Client: The target is a Rieske domain-containing protein: MSFVKVAALPDHADPVFEVVGEGRPIALCRIDNEWRAIGGVCPHRGGPLGHGALEGEHLLCPWHAWAFHTATGANDFDPTCRVATYDVKVENGEIWIDLA

The starting binder is an antibody Fv: VH: EVQLLESGGGLVQPGGSLRLSCAASGFTFSSYSMSWVRQAPGKGLEWVSSITSDGSNTYYADSVKGRFTISRDNSKNTLYLQMNSLRAEDTAVYYCARLYALGGGSEDNQPVWGQGTTVTVSS VL: QAVLTQPASLSASPGASASLTCTLRSGIDVDDFQIYWYQQKPGSPPQYLLRYESDSLKQQGSGVPSRFSGSKDASANAGILLISGLQSEDEADYYCMIIHNLLYVFGGGTKLTVL

Folding the sequences together gives this model.
């Protein structure tokens, strides 16, 4: 099974929040009208990326401000540092993520 | 070429209000968090408030929480600070700043400061 | 206890080096933070100098001479701004900054005198 349901479409304005998919924290990000999903655990010190803030298309970890591109998962500064990215779809008011 | 131009400072009595503005140019304003930083006469820099790129989250220093409101209008490339219930200790030069920048080596990826606007709270 | 502590003043001779410290309070670790440095001359706004995470992860501000560099002293829990080959125009106030819990925190600043 590729896609798992992780949330209802939110009615709040926050463009970033944490969901859990099969026991894994996931950071959901809304960029314009597109949803993106990246791993929710910052590889720097384990900070919760889903509690962070957006700078353009990058998500900042709230602990130490390490930034990850929401489409590629790449850190903006350290080329050896990245987070997983996941495909997202929205069906019937629900958000689905491909954790494979 | 990146520029931040503050305005709206002035002399005001304690308990009064002022609205500061910051006109941004030379970068994609809507892609960056923005901040206000103040400096009292003869003192150091004090972070006041920040707002995320789309305006969805706002942050305040404890000293201004409940009295100041940061906002932005991305269609006008403008940052605002509404200051209410002003006190003598709010007297400072107020800087508009882009304090965080992504990556290295690009002009668009560096912290940038405005020239400041002076607020004097005096009876 | 202040989050970031800087000595109020420091003096050094032209051509020498100055080492400006930015000490983090107990309970937070300098090795976890990118340290930002700003220079401010009288009557002017602050200007970005550099940020430092490690020797492989750092950024020099545009137009900032290479004689300005950052480092960390883990045993002192401090970020360091090194200015080598001091010139008279380096006389200024210097501030460090970190981002912690999405809040910006400045040190109190160091006045550098070149004499």
């Amino acid at each position: 099974m590729s896609f798992v349901k992780v949330a209802a479409l939110p009615d709040h304005a926050d463009p970033v929040f944490e969901v859990v998919g099969e026991g894994r924290p996931i950071a959901l990000c809304r960029i314009d009208n597109e949803w993106r999903a990246i791993g929710g655990v910052c590889p720097h010190r384990g900070g919760p990326l889903g509690h962070g803030a957006l700078e353009g298309e990058h998500l900042l970890c709230p602990w130490h401000a390490w930034a990850f591109h929401t489409a590629t998962g790449a850190n903006d500064f350290d080329p050896t540092c990245r987070v997983a990215t996941y495909d997202v779809k929205v069906e019937n008011g629900e958000i689905w993520i491909d954790l494979a | 070429e990146v520029q931040l131009l503050e305005s709206g400072g002035g002399l005001v009595q304690p308990g009064g209000s002022l609205r500061l503005s910051c006109a941004a140019s030379g970068f994609t304003f809507s892609s960056y968090s923005m901040s206000w930083v103040r400096q009292a006469p003869g003192k150091g820099l004090e972070w006041v408030s920040s707002i995320t790129s789309d305006g969805s989250n706002t942050y305040y220093a404890d000293s201004v929480k409940g009295r100041f409101t940061i906002s932005r209008d991305n269609s006008k490339n403008t940052l605002y600070l509404q200051m209410n219930s002003l006190r003598a200790e709010d007297t400072a030069v107020y800087y508009c700043a882009r304090l965080y920048a992504l990556g290295g080596g690009s002009e668009d990826n560096q912290p940038v400061w405005g020239q400041g606007t002076t607020v004097t709270v005096s009876s | 206890q202040a989050v970031l502590t800087q000595p109020a003043s420091l003096s050094a001779s032209p051509g020498a080096s100055a080492s400006l410290t930015c000490t983090l309070r107990s309970g937070i670790d300098v090795d976890d933070f990118q340290i930002y440095w700003y220079q401010q001359k009288p009557g002017s706004p602050p200007q970005y100098l550099l940020r430092y995470e490690s020797d492989s992860l750092k950024q020099q501000g545009s137009g900032v001479p290479s004689r300005f560099s950052g480092s960390k002293d883990a045993s002192a829990n401090a970020g360091i701004l090194l200015i080598s080959g001091l010139q008279s125009e380096d006389e200024a106030d210097y501030y460090c900054m970190i981002i912690h819990n999405l809040l910006y925190v400045f040190g109190g600043g160091t006045k550098l005198t070149v004499l």

How does it sit?

Consultant: The structures and binding effects here are all computed and would need confirming by experiment. Numbering is sequential along each chain; binder residues carry VH or VL, and unprefixed residues are the target's.

VH S31 and VH S33 hydrogen-bond to G56 and E55 respectively. In CDR-H3, VH Y100 rests on the strand residues L60 and A67, VH L102 lies against E55 and H58, and the VH G103 backbone bonds to D76. VL mostly covers loops: VL D32 forms a salt bridge with R45, VL F33 meets H64, and CDR-L3 makes backbone hydrogen bonds with P62.

Client: Could VL R51→S give the binder a tighter hold?

Consultant: No, the predicted hold is looser. This framework arginine grazes D76 and F77, while serine makes no lasting contact, and VH S56 also leaves P15. A long, positive side chain may suit that acidic neighbourhood.

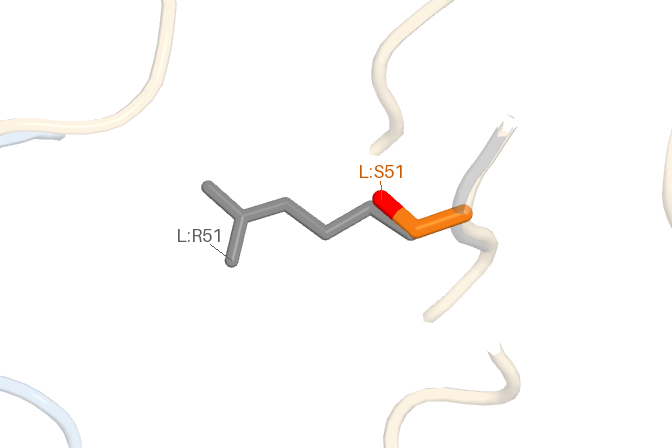
VL R51→S is overlaid with the old side chain gray and the new orange; target residues, blue in close-ups, are too distant to appear. Each close-up shows one of several predicted models, with close polar atoms joined by dashes; the description keeps to bonds found in a majority of the models.

Client: Which binds more strongly, VL L102→Y or the incumbent?

Consultant: The incumbent, by prediction. This CDR-L3 leucine sits against G52 and P62 and pairs backbones with P62. Tyrosine adds hydrogen bonds to the A53 and L60 backbones but loses that pairing. Its bulk may seat the loop less comfortably.

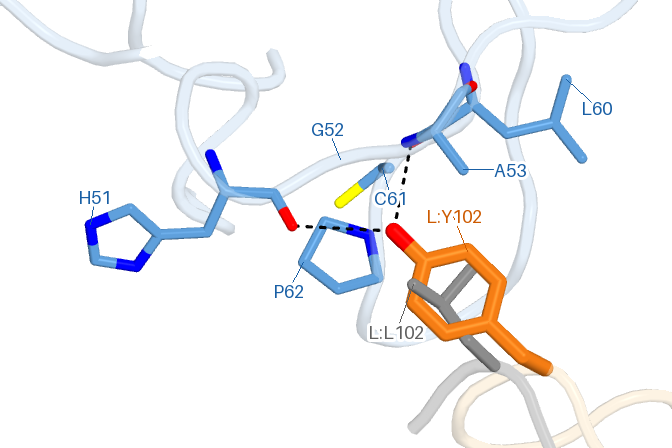
VL L102→Y is shown with G52, A53, L60 and P62.

Client: How does VL D31→S change affinity?

Consultant: It probably leaves predicted affinity unchanged. The CDR-L1 aspartate only brushes R45. Serine bonds to R45 through its backbone, with no evident net gain.

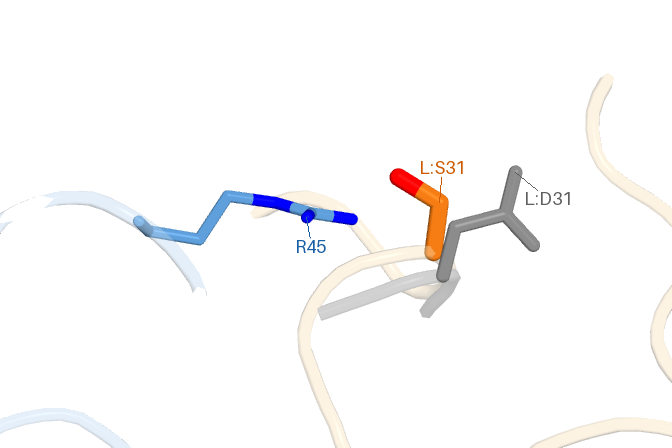
VL D31→S is shown beside R45.

Client: A basic question: what does VH S31→N do to affinity?

Consultant: It leaves computed affinity about where it is. Both residues bond backbone to backbone with G56, which asks little of this CDR-H1 side chain.

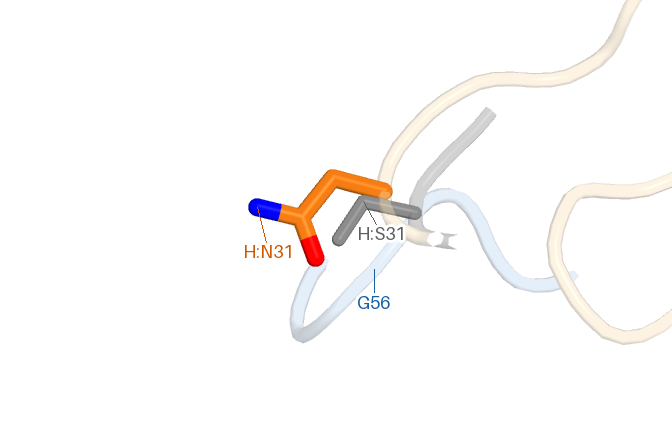
VH S31→N is shown beside G56.

Client: Can VH Y59→L + VL R51→G + VL I99→L out-bind the incumbent?

Consultant: No, it is predicted to fall far short. Originally, VH Y59 skims A53, VL R51 skims D76 and F77, and VL I99 rests on A65. The variant cannot be placed reliably, so neither its contacts nor the responsible edit can be identified.

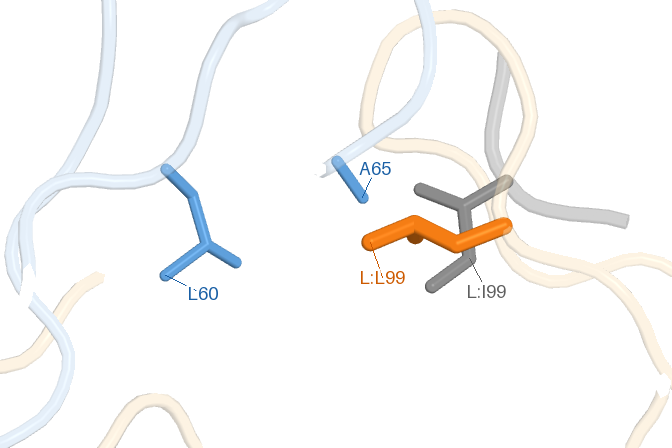
VL I99→L is shown with L60 and A65.

Client: Could VH Y32→S tighten the hold?

Consultant: Yes, the modelled hold is tighter, and this variant becomes the incumbent. Either CDR-H1 residue only grazes E55, but VH L102 now reaches D76. Removing the ring may let CDR-H3 settle closer.

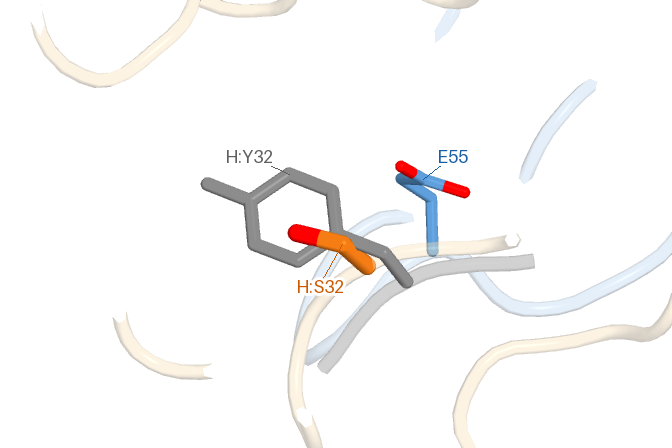
VH Y32→S is shown beside E55.

Client: How does VH S32→M + VH T52→S + VH L102→W rank against the new incumbent?

Consultant: The incumbent is predicted to bind more strongly. The first two positions stay at the contact's fringe. VH W102 meets E55, H58 and D76 as leucine does, while VH Y100 loses contact with E55. The larger side chains find no new partners, though no single edit can be blamed.

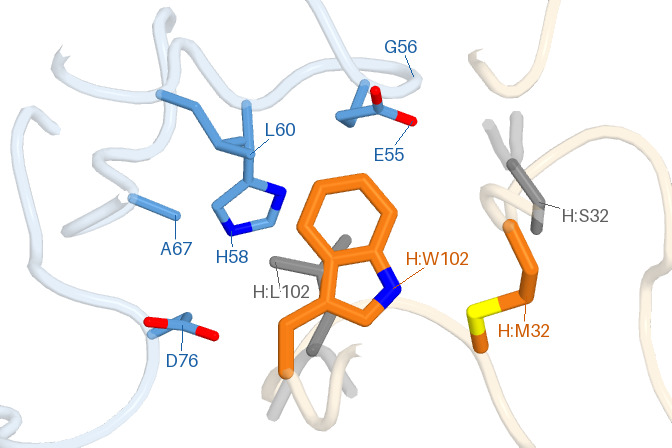
VH L102→W and VH S32→M are shown with E55, H58 and D76.

Client: How does VH S33→A + VH L102→F + VL Q34→R change affinity?

Consultant: It probably lowers it sharply, the predictions say. VH A33 trades a side-chain hydrogen bond with E55 for packing, VH F102 additionally reaches L60 and A67, and VL R34 keeps glutamine's contact with F77. Elsewhere, backbone bonds to G56 and D76 disappear, along with VH Y100's contact with E55. The added packing may come with displaced VH loops.

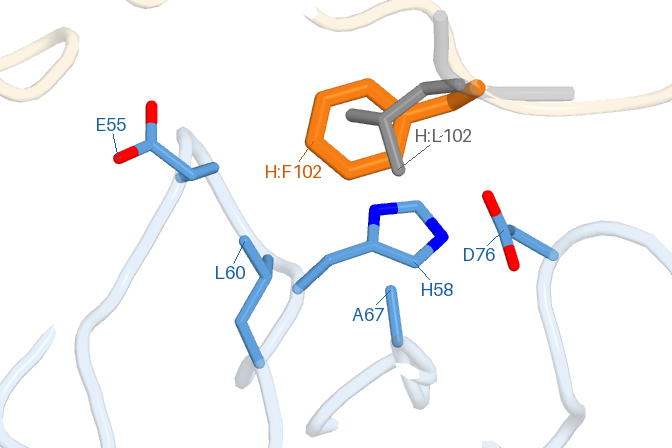
VH L102→F is shown with E55, H58, L60, A67 and D76.

Client: What does VH S33→N + VH S53→N + VL I99→Y do to affinity?

Consultant: It greatly reduces predicted affinity. VH N33 keeps the backbone bond to E55, with packing replacing the side-chain bond. In CDR-H2, VH N53 loses serine's hydrogen bond to the G56 backbone. VL Y99 still meets A65, possibly crowding it. This variant alone cannot separate those effects.

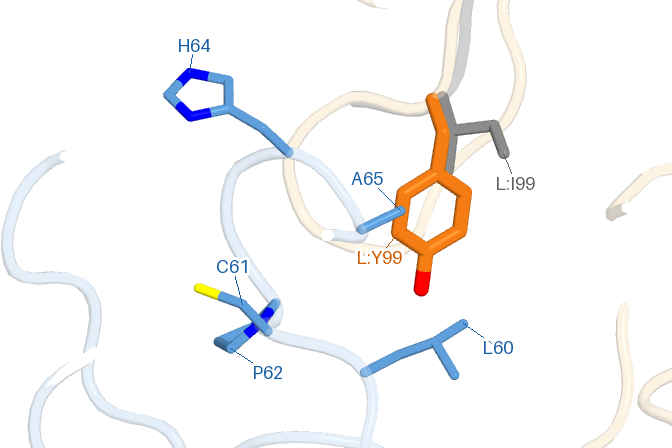
VL I99→Y is shown with L60, P62, H64 and A65.

Client: Can VH N57→Y out-bind the incumbent?

Consultant: No, the prediction is a tie. This CDR-H2 asparagine has no stable partner, whereas tyrosine lies against P15 and A53. Extra contact there apparently adds little.

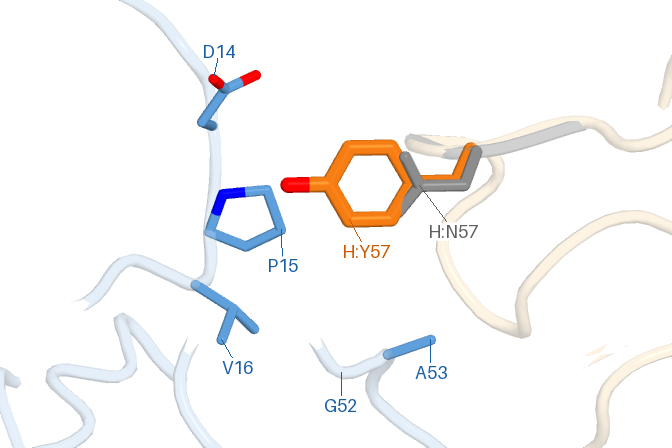
VH N57→Y is shown with P15, A53 and their neighbours.

Client: Could VL F33→S give a tighter hold?

Consultant: No, a looser one is expected. The CDR-L1 phenylalanine leans on H64, and serine loses that contact, suggesting that the ring supplies useful packing.

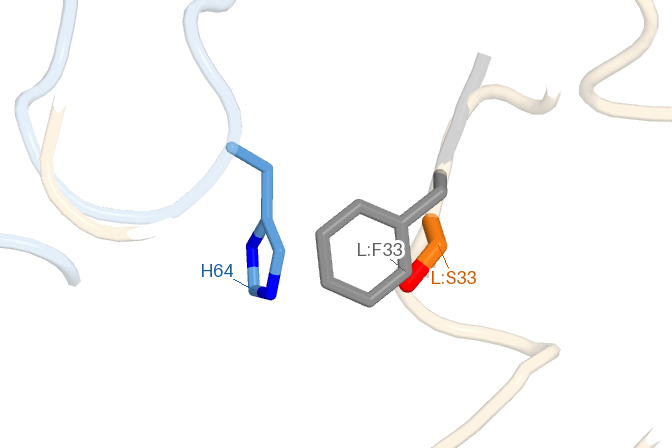
VL F33→S is shown beside H64.

Client: Which is stronger, VL H100→Y or the incumbent?

Consultant: The incumbent, as modelled. Both CDR-L3 rings merely brush W63, but backbone bonds vanish between VL N101 and P62 and between VH S31 and G56. The larger ring may shift how the whole binder sits.

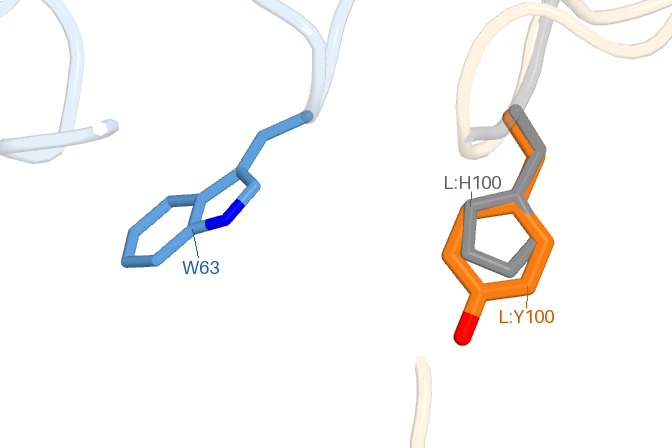
VL H100→Y is shown beside W63.

Client: How does VH S33→N alone change affinity?

Consultant: It probably raises it, by prediction, and the edit joins VH Y32→S in the incumbent. Asparagine keeps the backbone bond to E55 and nestles against that residue, perhaps outweighing the loss of serine's side-chain bond and VH Y100's contact there. The earlier triple's decline therefore likely involves VH S53→N, VL I99→Y or both.

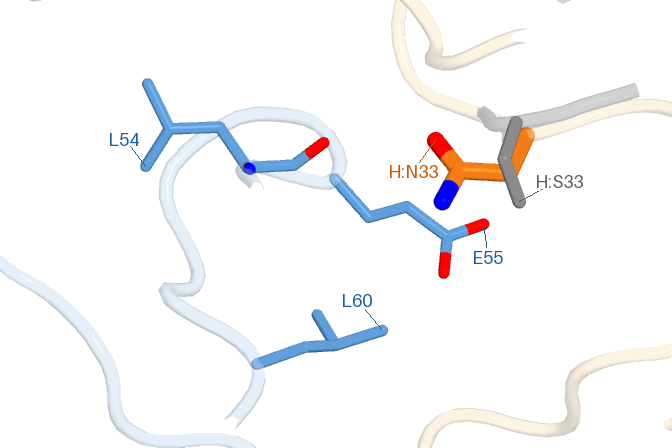
VH S33→N is shown with L54, E55 and L60.

Client: What does VH Y100→R + VH G103→A + VL I28→F do to affinity?

Consultant: It raises computed affinity, and all three edits carry forward. VH R100 gives up tyrosine's bond to the A65 backbone but stays against L60 and forms salt bridges with E55 and D76. VH A103 touches D76 in place of glycine's backbone bond, while VH L102 leaves H58 and D76. Neither residue at VL position 28 steadily contacts the target. Charge pairing is a plausible cause, though no variant isolates it.

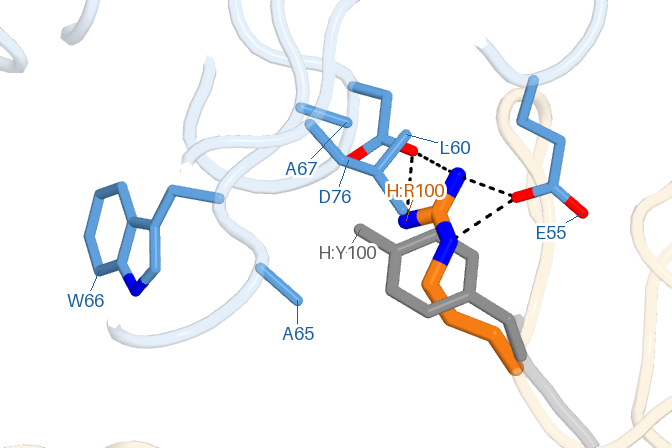
VH Y100→R is shown with E55, L60, A65 and D76.

Client: Can VL F33→Y out-bind this incumbent?

Consultant: No, they tie in the predictions. Tyrosine preserves the ring contact with H64. CDR-L3 loses its G52 contact and backbone bonds to P62, so losing those bonds need not be costly in itself.

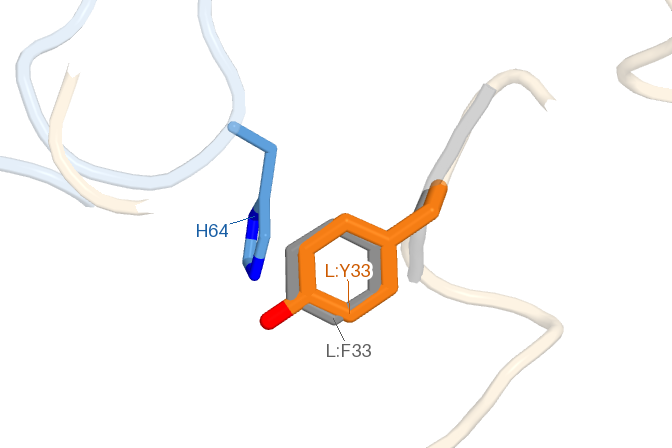
VL F33→Y is shown beside H64.

Client: Could VL D31→T tighten the hold?

Consultant: No, the predicted hold stays similar. In this incumbent, aspartate already bonds to R45 through its backbone, and threonine does the same.

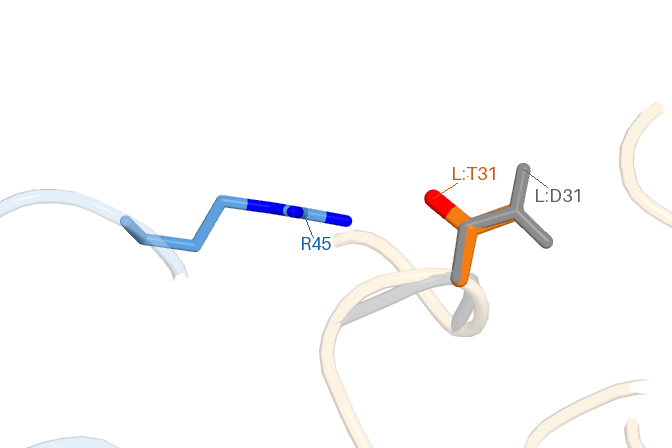
VL D31→T is shown beside R45.

Client: Which design is best overall?

Consultant: The one carrying VH Y32→S + VH S33→N + VH Y100→R + VH G103→A + VL I28→F. It is predicted to bind far better than the start, with a confidently modelled interface.

Its sequence is: VH: EVQLLESGGGLVQPGGSLRLSCAASGFTFSSSNMSWVRQAPGKGLEWVSSITSDGSNTYYADSVKGRFTISRDNSKNTLYLQMNSLRAEDTAVYYCARLRALAGGSEDNQPVWGQGTTVTVSS VL: QAVLTQPASLSASPGASASLTCTLRSGFDVDDFQIYWYQQKPGSPPQYLLRYESDSLKQQGSGVPSRFSGSKDASANAGILLISGLQSEDEADYYCMIIHNLLYVFGGGTKLTVL

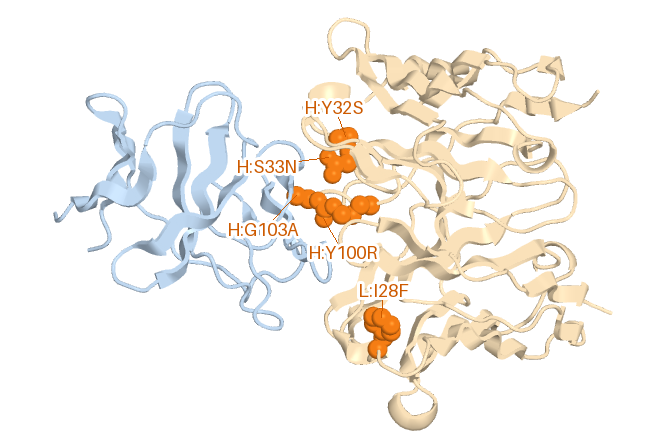
The final complex shows the target in pale blue, the binder in pale orange and the changed side chains as orange spheres.

Client: What does this target want from a binder?

Consultant: Around E55 and D76, the predictions favor a small VH S32, VH N33 against E55, and a long, positive VH R100 spanning both acids, the last supported only alongside its companion edits. They favor keeping VL R51 near F77, an aromatic ring at VL position 33 against H64, and VL L102 on P62. The VL D32 salt bridge to R45 remains, though untested. Position 31 in either chain bonds through its backbone and tolerates the polar swaps tried.

The predictions disfavor shrinking VL R51 or VL F33 to serine and putting tyrosine at VL position 100 or 102. Aromatics at VH position 102 or VL position 99 also fare poorly, though only combinations test them. More contact alone does not ensure stronger predicted binding.